A tyrosine in a loop, flanked by an arginine and a proline, marks the binding site on this target, a KTSC domain-containing protein from Alphaproteobacteria. Neighbouring strands add valines and a lysine.

Target sequence: MDVESTAIQEIDYDADRSKLLVRFQSGERYVYVGVPGEVHRSFLDAPSKGRFFQAEIRDRYPYNRLDG

Starting minibinder, 93 residues: SKEEELKIVKRLMRLLRFAAHFFLDNYDRMSPEEKRRIIRKLRRAAEVFARLSGDTEFIEKFDEVLKSPDREPTVKVFVEFHRGLVKLKKKLQ

Predicted starting complex, target first:
Amino acid sequence: MDVESTAIQEIDYDADRSKLLVRFQSGERYVYVGVPGEVHRSFLDAPSKGRFFQAEIRDRYPYNRLDG
Amino acid sequence: SKEEELKIVKRLMRLLRFAAHFFLDNYDRMSPEEKRRIIRKLRRAAEVFARLSGDTEFIEKFDEVLKSPDREPTVKVFVEFHRGLVKLKKKLQ
């Protein structure tokens, strides 16, 4: 995923299933699984969502790309 | 070869991805036996990973959660195994 595609438009979290939905400005949507609630809260509080995503989410949790 | 090993790692990552989604989506509806069936499939993936990497850590971790397939401990092993697979994939590229 290149730098342009990491511009994050929306973050949604399903605490019951530990699933994090990330919507990018490109229109792409990804669901990350096994994300703890404390990681989600840190993501929301991060000064740069894109940098947090690259460092703490992108390669650290299994994910599926959703159809657009 | 590295090419064959990389293909295997990518297949293991695909298996883990789908299994983790299915497990989390259906946890409350599954019997302990159904949960264990999913975990055993990933334990077999961990055996393949160990042959490629020399790291038997995940075999042991999956055996522990097979004793009691609780949601949080099991999902932690899925996440840790994912990270191990990513590391191995990068090494082979």

The binder presents two helices. On helix 1, its R17 meets target Y63, H21 and L24 lie against target V33, and D25 pairs with target R17 and K19. On helix 4, its V79, H82, R83 and K90 line the target loop from D59 to P62, which holds that tyrosine, Y61.

All structures, and every verdict of stronger, weaker or unchanged binding, come from computation rather than measurement. Each mutant is made from, and compared with, the best binder so far, called the incumbent.

Problem: What does R to Y at position 83, on helix 4, do?

Solution: It is predicted to be neutral, and the incumbent stays. Binder R83 rests against target R60 and hydrogen-bonds to its backbone, despite their like charges. Tyrosine keeps the packing but gives up both the bond and the repulsion, which may cancel.

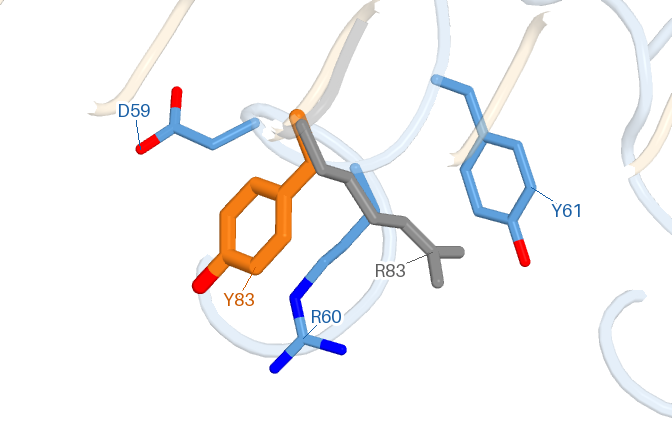
R to Y at position 83, with the old side chain gray, the new one orange and target D59, R60 and Y61 blue. Each close-up shows one of several predicted models, with close polar atoms joined by dashes; the description keeps to bonds found in a majority of the models.

Problem: How does V to K at position 86, a turn further along, fare?

Solution: This mutation is predicted to be deleterious. V86 only grazes target D59, whereas lysine forms a salt bridge with it. Binder K90 loses its own bridge to D59, however, so the new pair may merely displace an existing one.

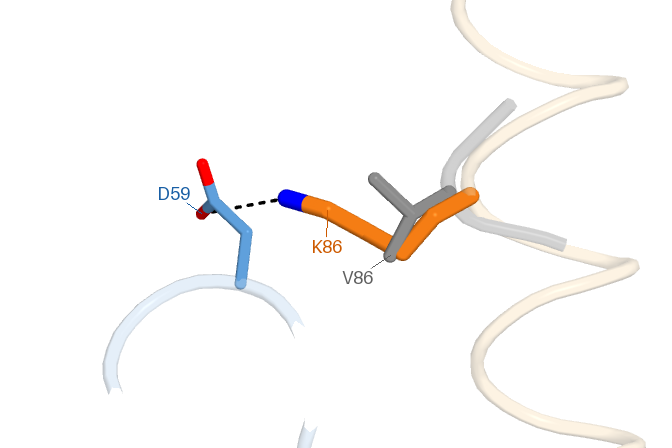
V to K at position 86, beside target D59.

Problem: What follows from F to S at position 78 with R to Q at position 83, both on helix 4?

Solution: The pair is predicted to be deleterious. In the incumbent, F78 brushes target P62 and R83 holds target R60. The mutant cannot be placed reliably on the target, so contacts offer no explanation, and neither mutation can be singled out.

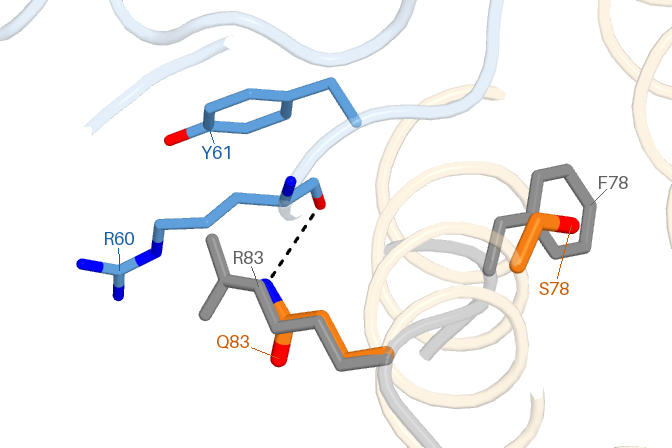
F to S at position 78 and R to Q at position 83, with target R60 and Y61.

Problem: And F to L at position 78, alone?

Solution: The prediction is neutral, so F78 remains. Leucine makes no lasting target contact, suggesting that the ring's light touch on target P62 contributes little.

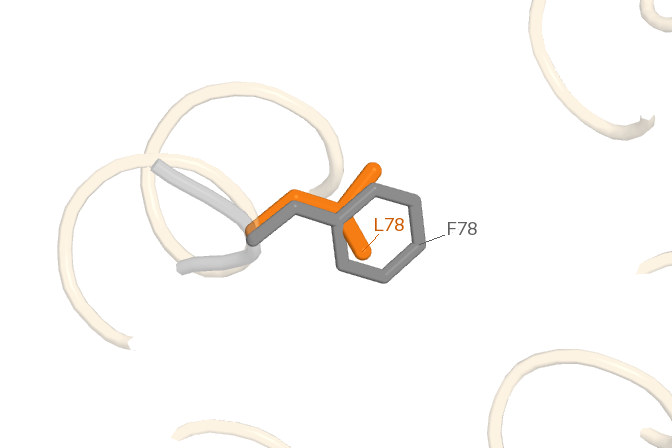
F to L at position 78, with no target residue near enough to draw.

Problem: What comes of I to V at position 39, on helix 2, with H to W at position 82, on helix 4?

Solution: Together they are predicted to be beneficial, and this mutant becomes the incumbent. Position 39 has no stable target contact before or after. H82 lies against target R60, Y61 and P62, bonding to the backbones of D59 and Y61. Tryptophan loses the D59 bond but extends the packing to Y63. Its broader ring plausibly explains the gain, though the two mutations are not separated.

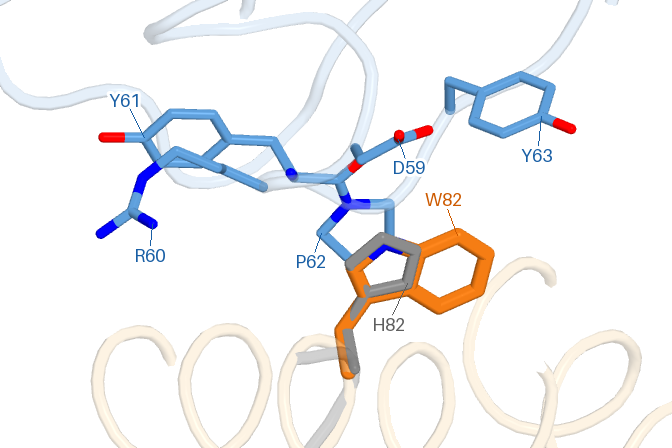
H to W at position 82, against target D59 through Y63.

Problem: What is the effect of W to N at position 82?

Solution: It is predicted to be strongly deleterious. Tryptophan spans target R60 through Y63, while asparagine reaches only P62 and loses the Y61 backbone bond. A small polar group apparently covers too little of this surface.

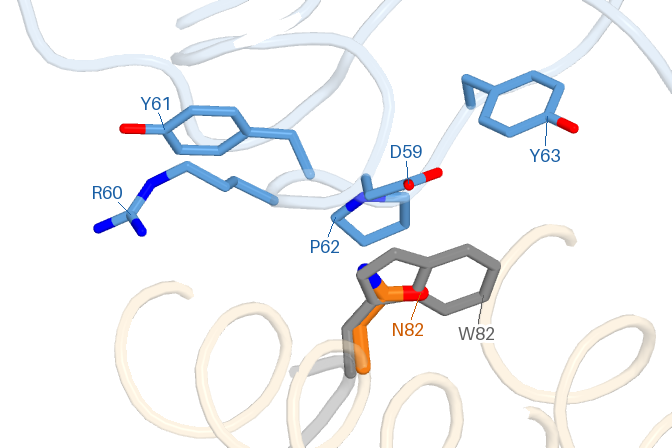
W to N at position 82, with target D59 through Y63.

Problem: How about W to I at position 82?

Solution: This too is predicted to be strongly deleterious, and W82 stays. No dependable model of the complex emerges, so the new contacts are unknown. Hydrophobicity alone seems a poor substitute for a flat ring that also donates a hydrogen bond.

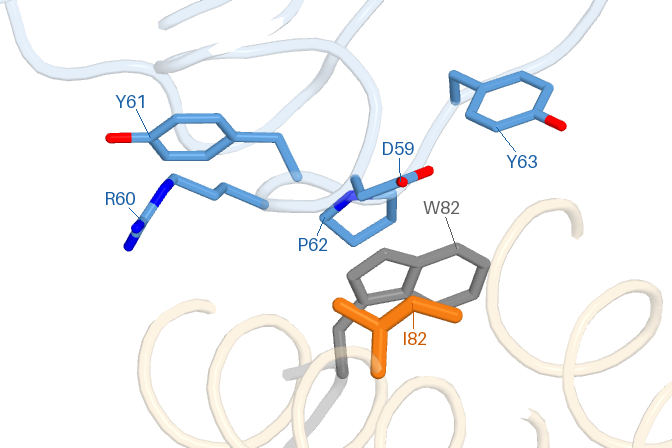
W to I at position 82, with target D59 through Y63.

Problem: On helix 1, what does L to A at position 24 do?

Solution: It is predicted to be beneficial and is carried forward. Leucine presses on target V33, whereas alanine only skims target V33 and R17. Binder A20 now meets target P62, and W82 gains a bond to the target's D59 backbone, although binder R71 loses its bond to target D16 and nears the like-charged target R17. Removing bulk may let the helices settle more favorably.

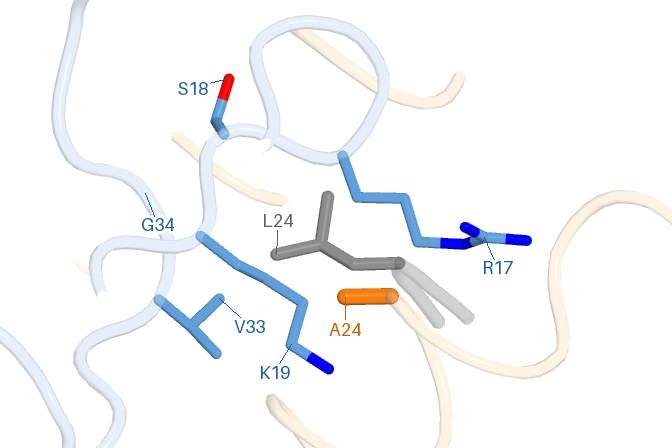
L to A at position 24, near target R17, K19 and V33.

Problem: Where does H to E at position 21, on the same helix, lead?

Solution: The mutation is predicted to be beneficial, giving a new incumbent. Histidine touches target V31, V33, Y63 and N64. Glutamate keeps the V33 contact and a hydrogen bond to N64, and adds a salt bridge to target K19. Binder R17 gains a backbone bond with target N64, and A20 shifts from target P62 to V33. The repulsion at binder R71 disappears, as does W82's bond to target D59. Matching the lysine's charge is a likely source of the gain.

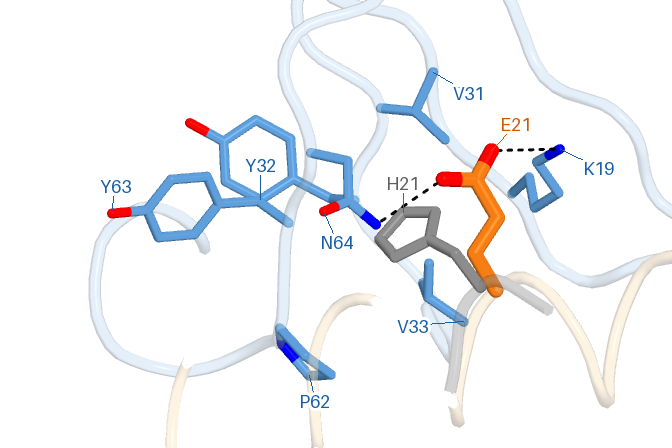
H to E at position 21, among target K19, V31, V33 and N64.

Problem: What happens with V to I at position 86?

Solution: A neutral effect is predicted, so V86 is retained. Isoleucine makes fuller contact with target D59, but extra hydrocarbon probably gains little beside a carboxylate.

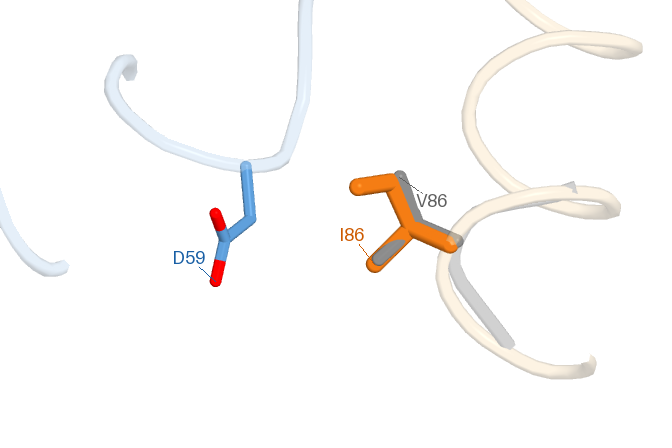
V to I at position 86, beside target D59.

Problem: What about K to R at position 90, near the end of helix 4?

Solution: This is also predicted to be neutral, and K90 stays. Both side chains form a salt bridge with target D59, so either positive group appears to serve.

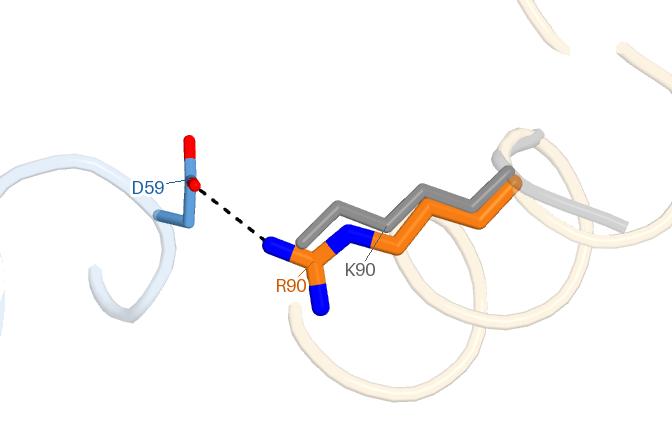
K to R at position 90, beside target D59.

Problem: How does E to Q at position 21 combine with A to L at position 24?

Solution: The combination is predicted to be deleterious. Glutamine still bonds to target N64 but lacks the salt bridge to K19. Leucine returns to target V33, and binder A20 loses its contact there. Lost charge and restored bulk could both contribute.

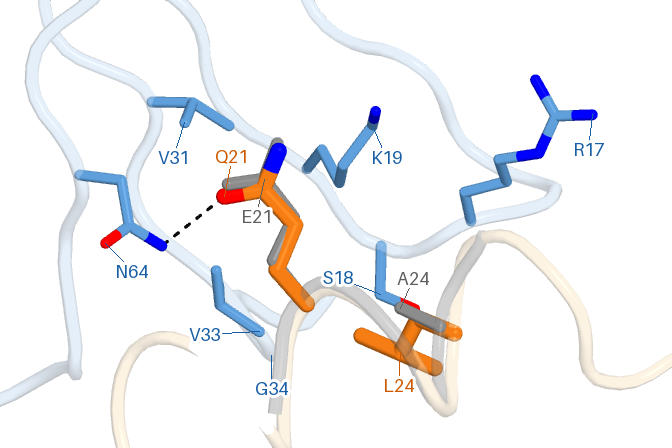
E to Q at position 21 and A to L at position 24, near target K19, V33 and N64.

Problem: What results from D to E at position 25, on helix 1, with V to N at position 79, on helix 4?

Solution: This mutant is predicted to be strongly deleterious. E25 keeps the bridge to target K19 and adds one to target R17. V79 sits against target G34 and Y61, while asparagine keeps the Y61 contact and hydrogen-bonds to the G34 backbone. Elsewhere, binder R83 loses a bond to target Y61, and binder R29 approaches the like-charged target R17. Burying a polar amide may cost more than its bond repays, but neither mutation is tested alone.

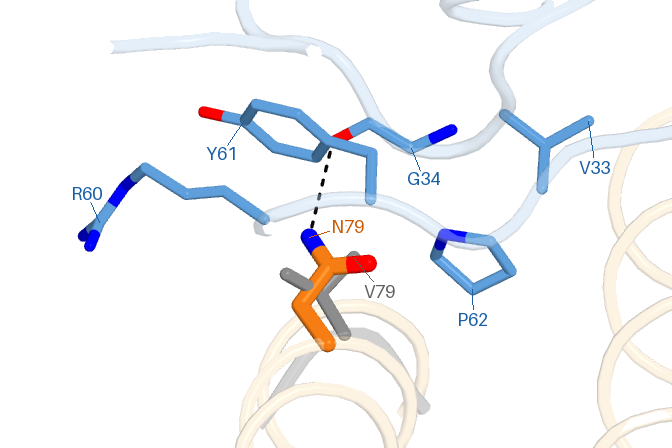
V to N at position 79, near target G34, Y61 and P62.

Problem: What does A to S at position 20, on helix 1, change?

Solution: It is predicted to be neutral, leaving the incumbent in place. Serine is only slightly larger than alanine and likewise rests on target V33.

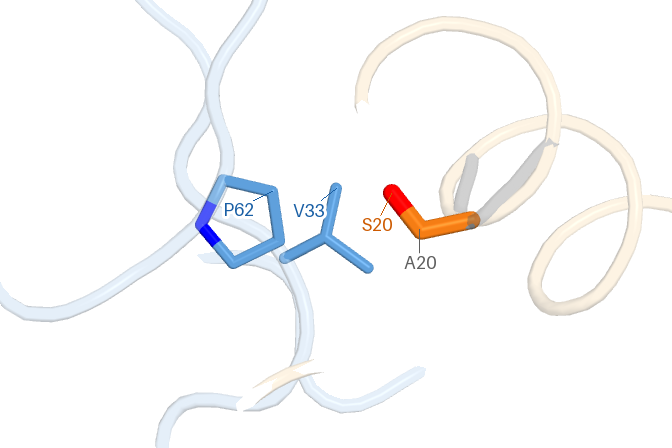
A to S at position 20, with target V33 and P62.

Problem: How does A to W at position 24 fare alongside K to R at position 90?

Solution: The predicted effect is strongly deleterious. R90 keeps the bridge to target D59 and is neutral alone, which points to the tryptophan. W24 leans on target R17 and S18 and bonds to the former's backbone, but binder A20 parts from target V33, and V79 from target G34. The large ring may wedge the surfaces apart.

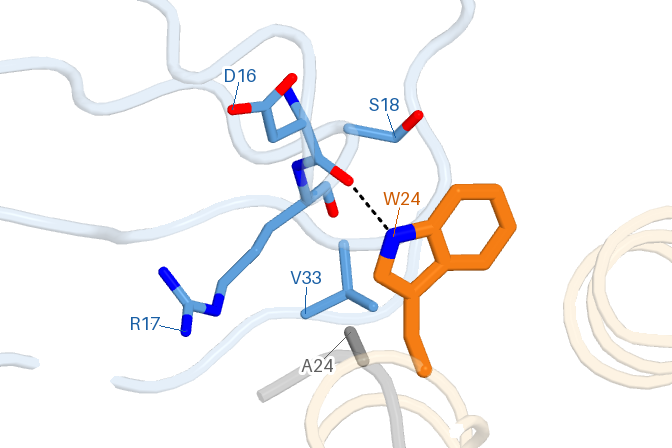
A to W at position 24, near target D16, R17, S18 and V33.

Problem: What is the outcome of A to L at position 20?

Solution: Leucine is predicted to be strongly deleterious. It reaches beyond target V33 to G34 and P62, yet binder R17 loses its backbone bond with target N64, and W82 its packing on target R60. Since alanine and serine both fit, crowding is the likely cause.

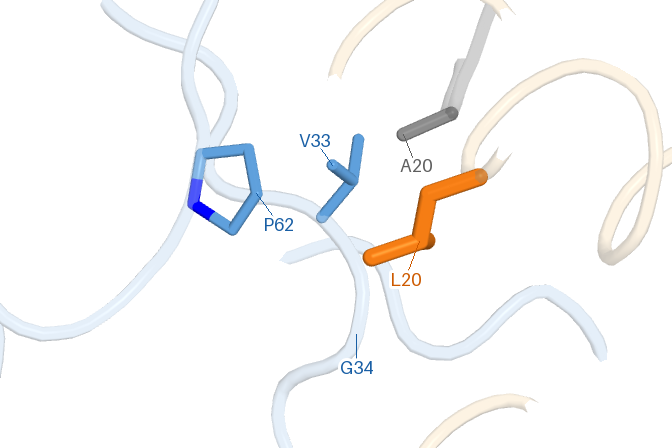
A to L at position 20, with target V33, G34 and P62.

The best design overall carries I to V at position 39, H to W at position 82, L to A at position 24 and H to E at position 21. It is predicted to be far better than the start, with a confidently modelled interface.

Final sequence: SKEEELKIVKRLMRLLRFAAEFFADNYDRMSPEEKRRIVRKLRRAAEVFARLSGDTEFIEKFDEVLKSPDREPTVKVFVEFWRGLVKLKKKLQ

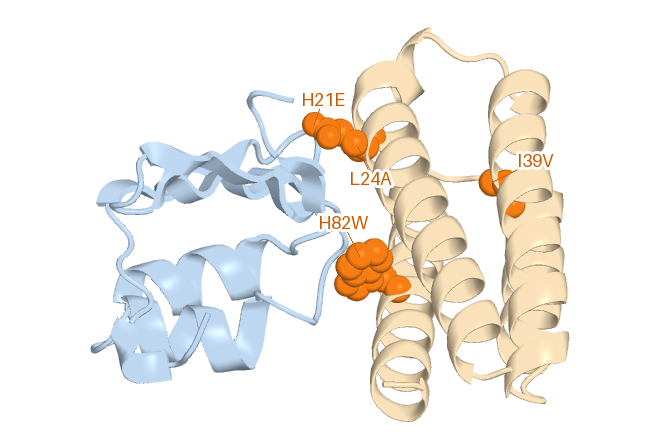
The final complex, with the target pale blue, the binder pale orange and side chains that differ from the start as orange spheres.

On binder helix 4, the predictions favor tryptophan at position 82, spread across target R60 through Y63 and bonded to the Y61 backbone. Around it, they support keeping valine at 79 against target G34 and Y61, and a positive residue at 90 for target D59. On helix 1, they favor glutamate at 21, which joins D25 in pairing with target K19, and small side chains at 20 and 24, near target V33. Binder R17 holds target Y63 and N64, though it is never varied.

The predictions argue against bulk at 20 or 24, asparagine or isoleucine at 82, a competing lysine at 86 and, less certainly, a polar residue at 79. On this target, a side chain's added contacts are best weighed against those its neighbours lose.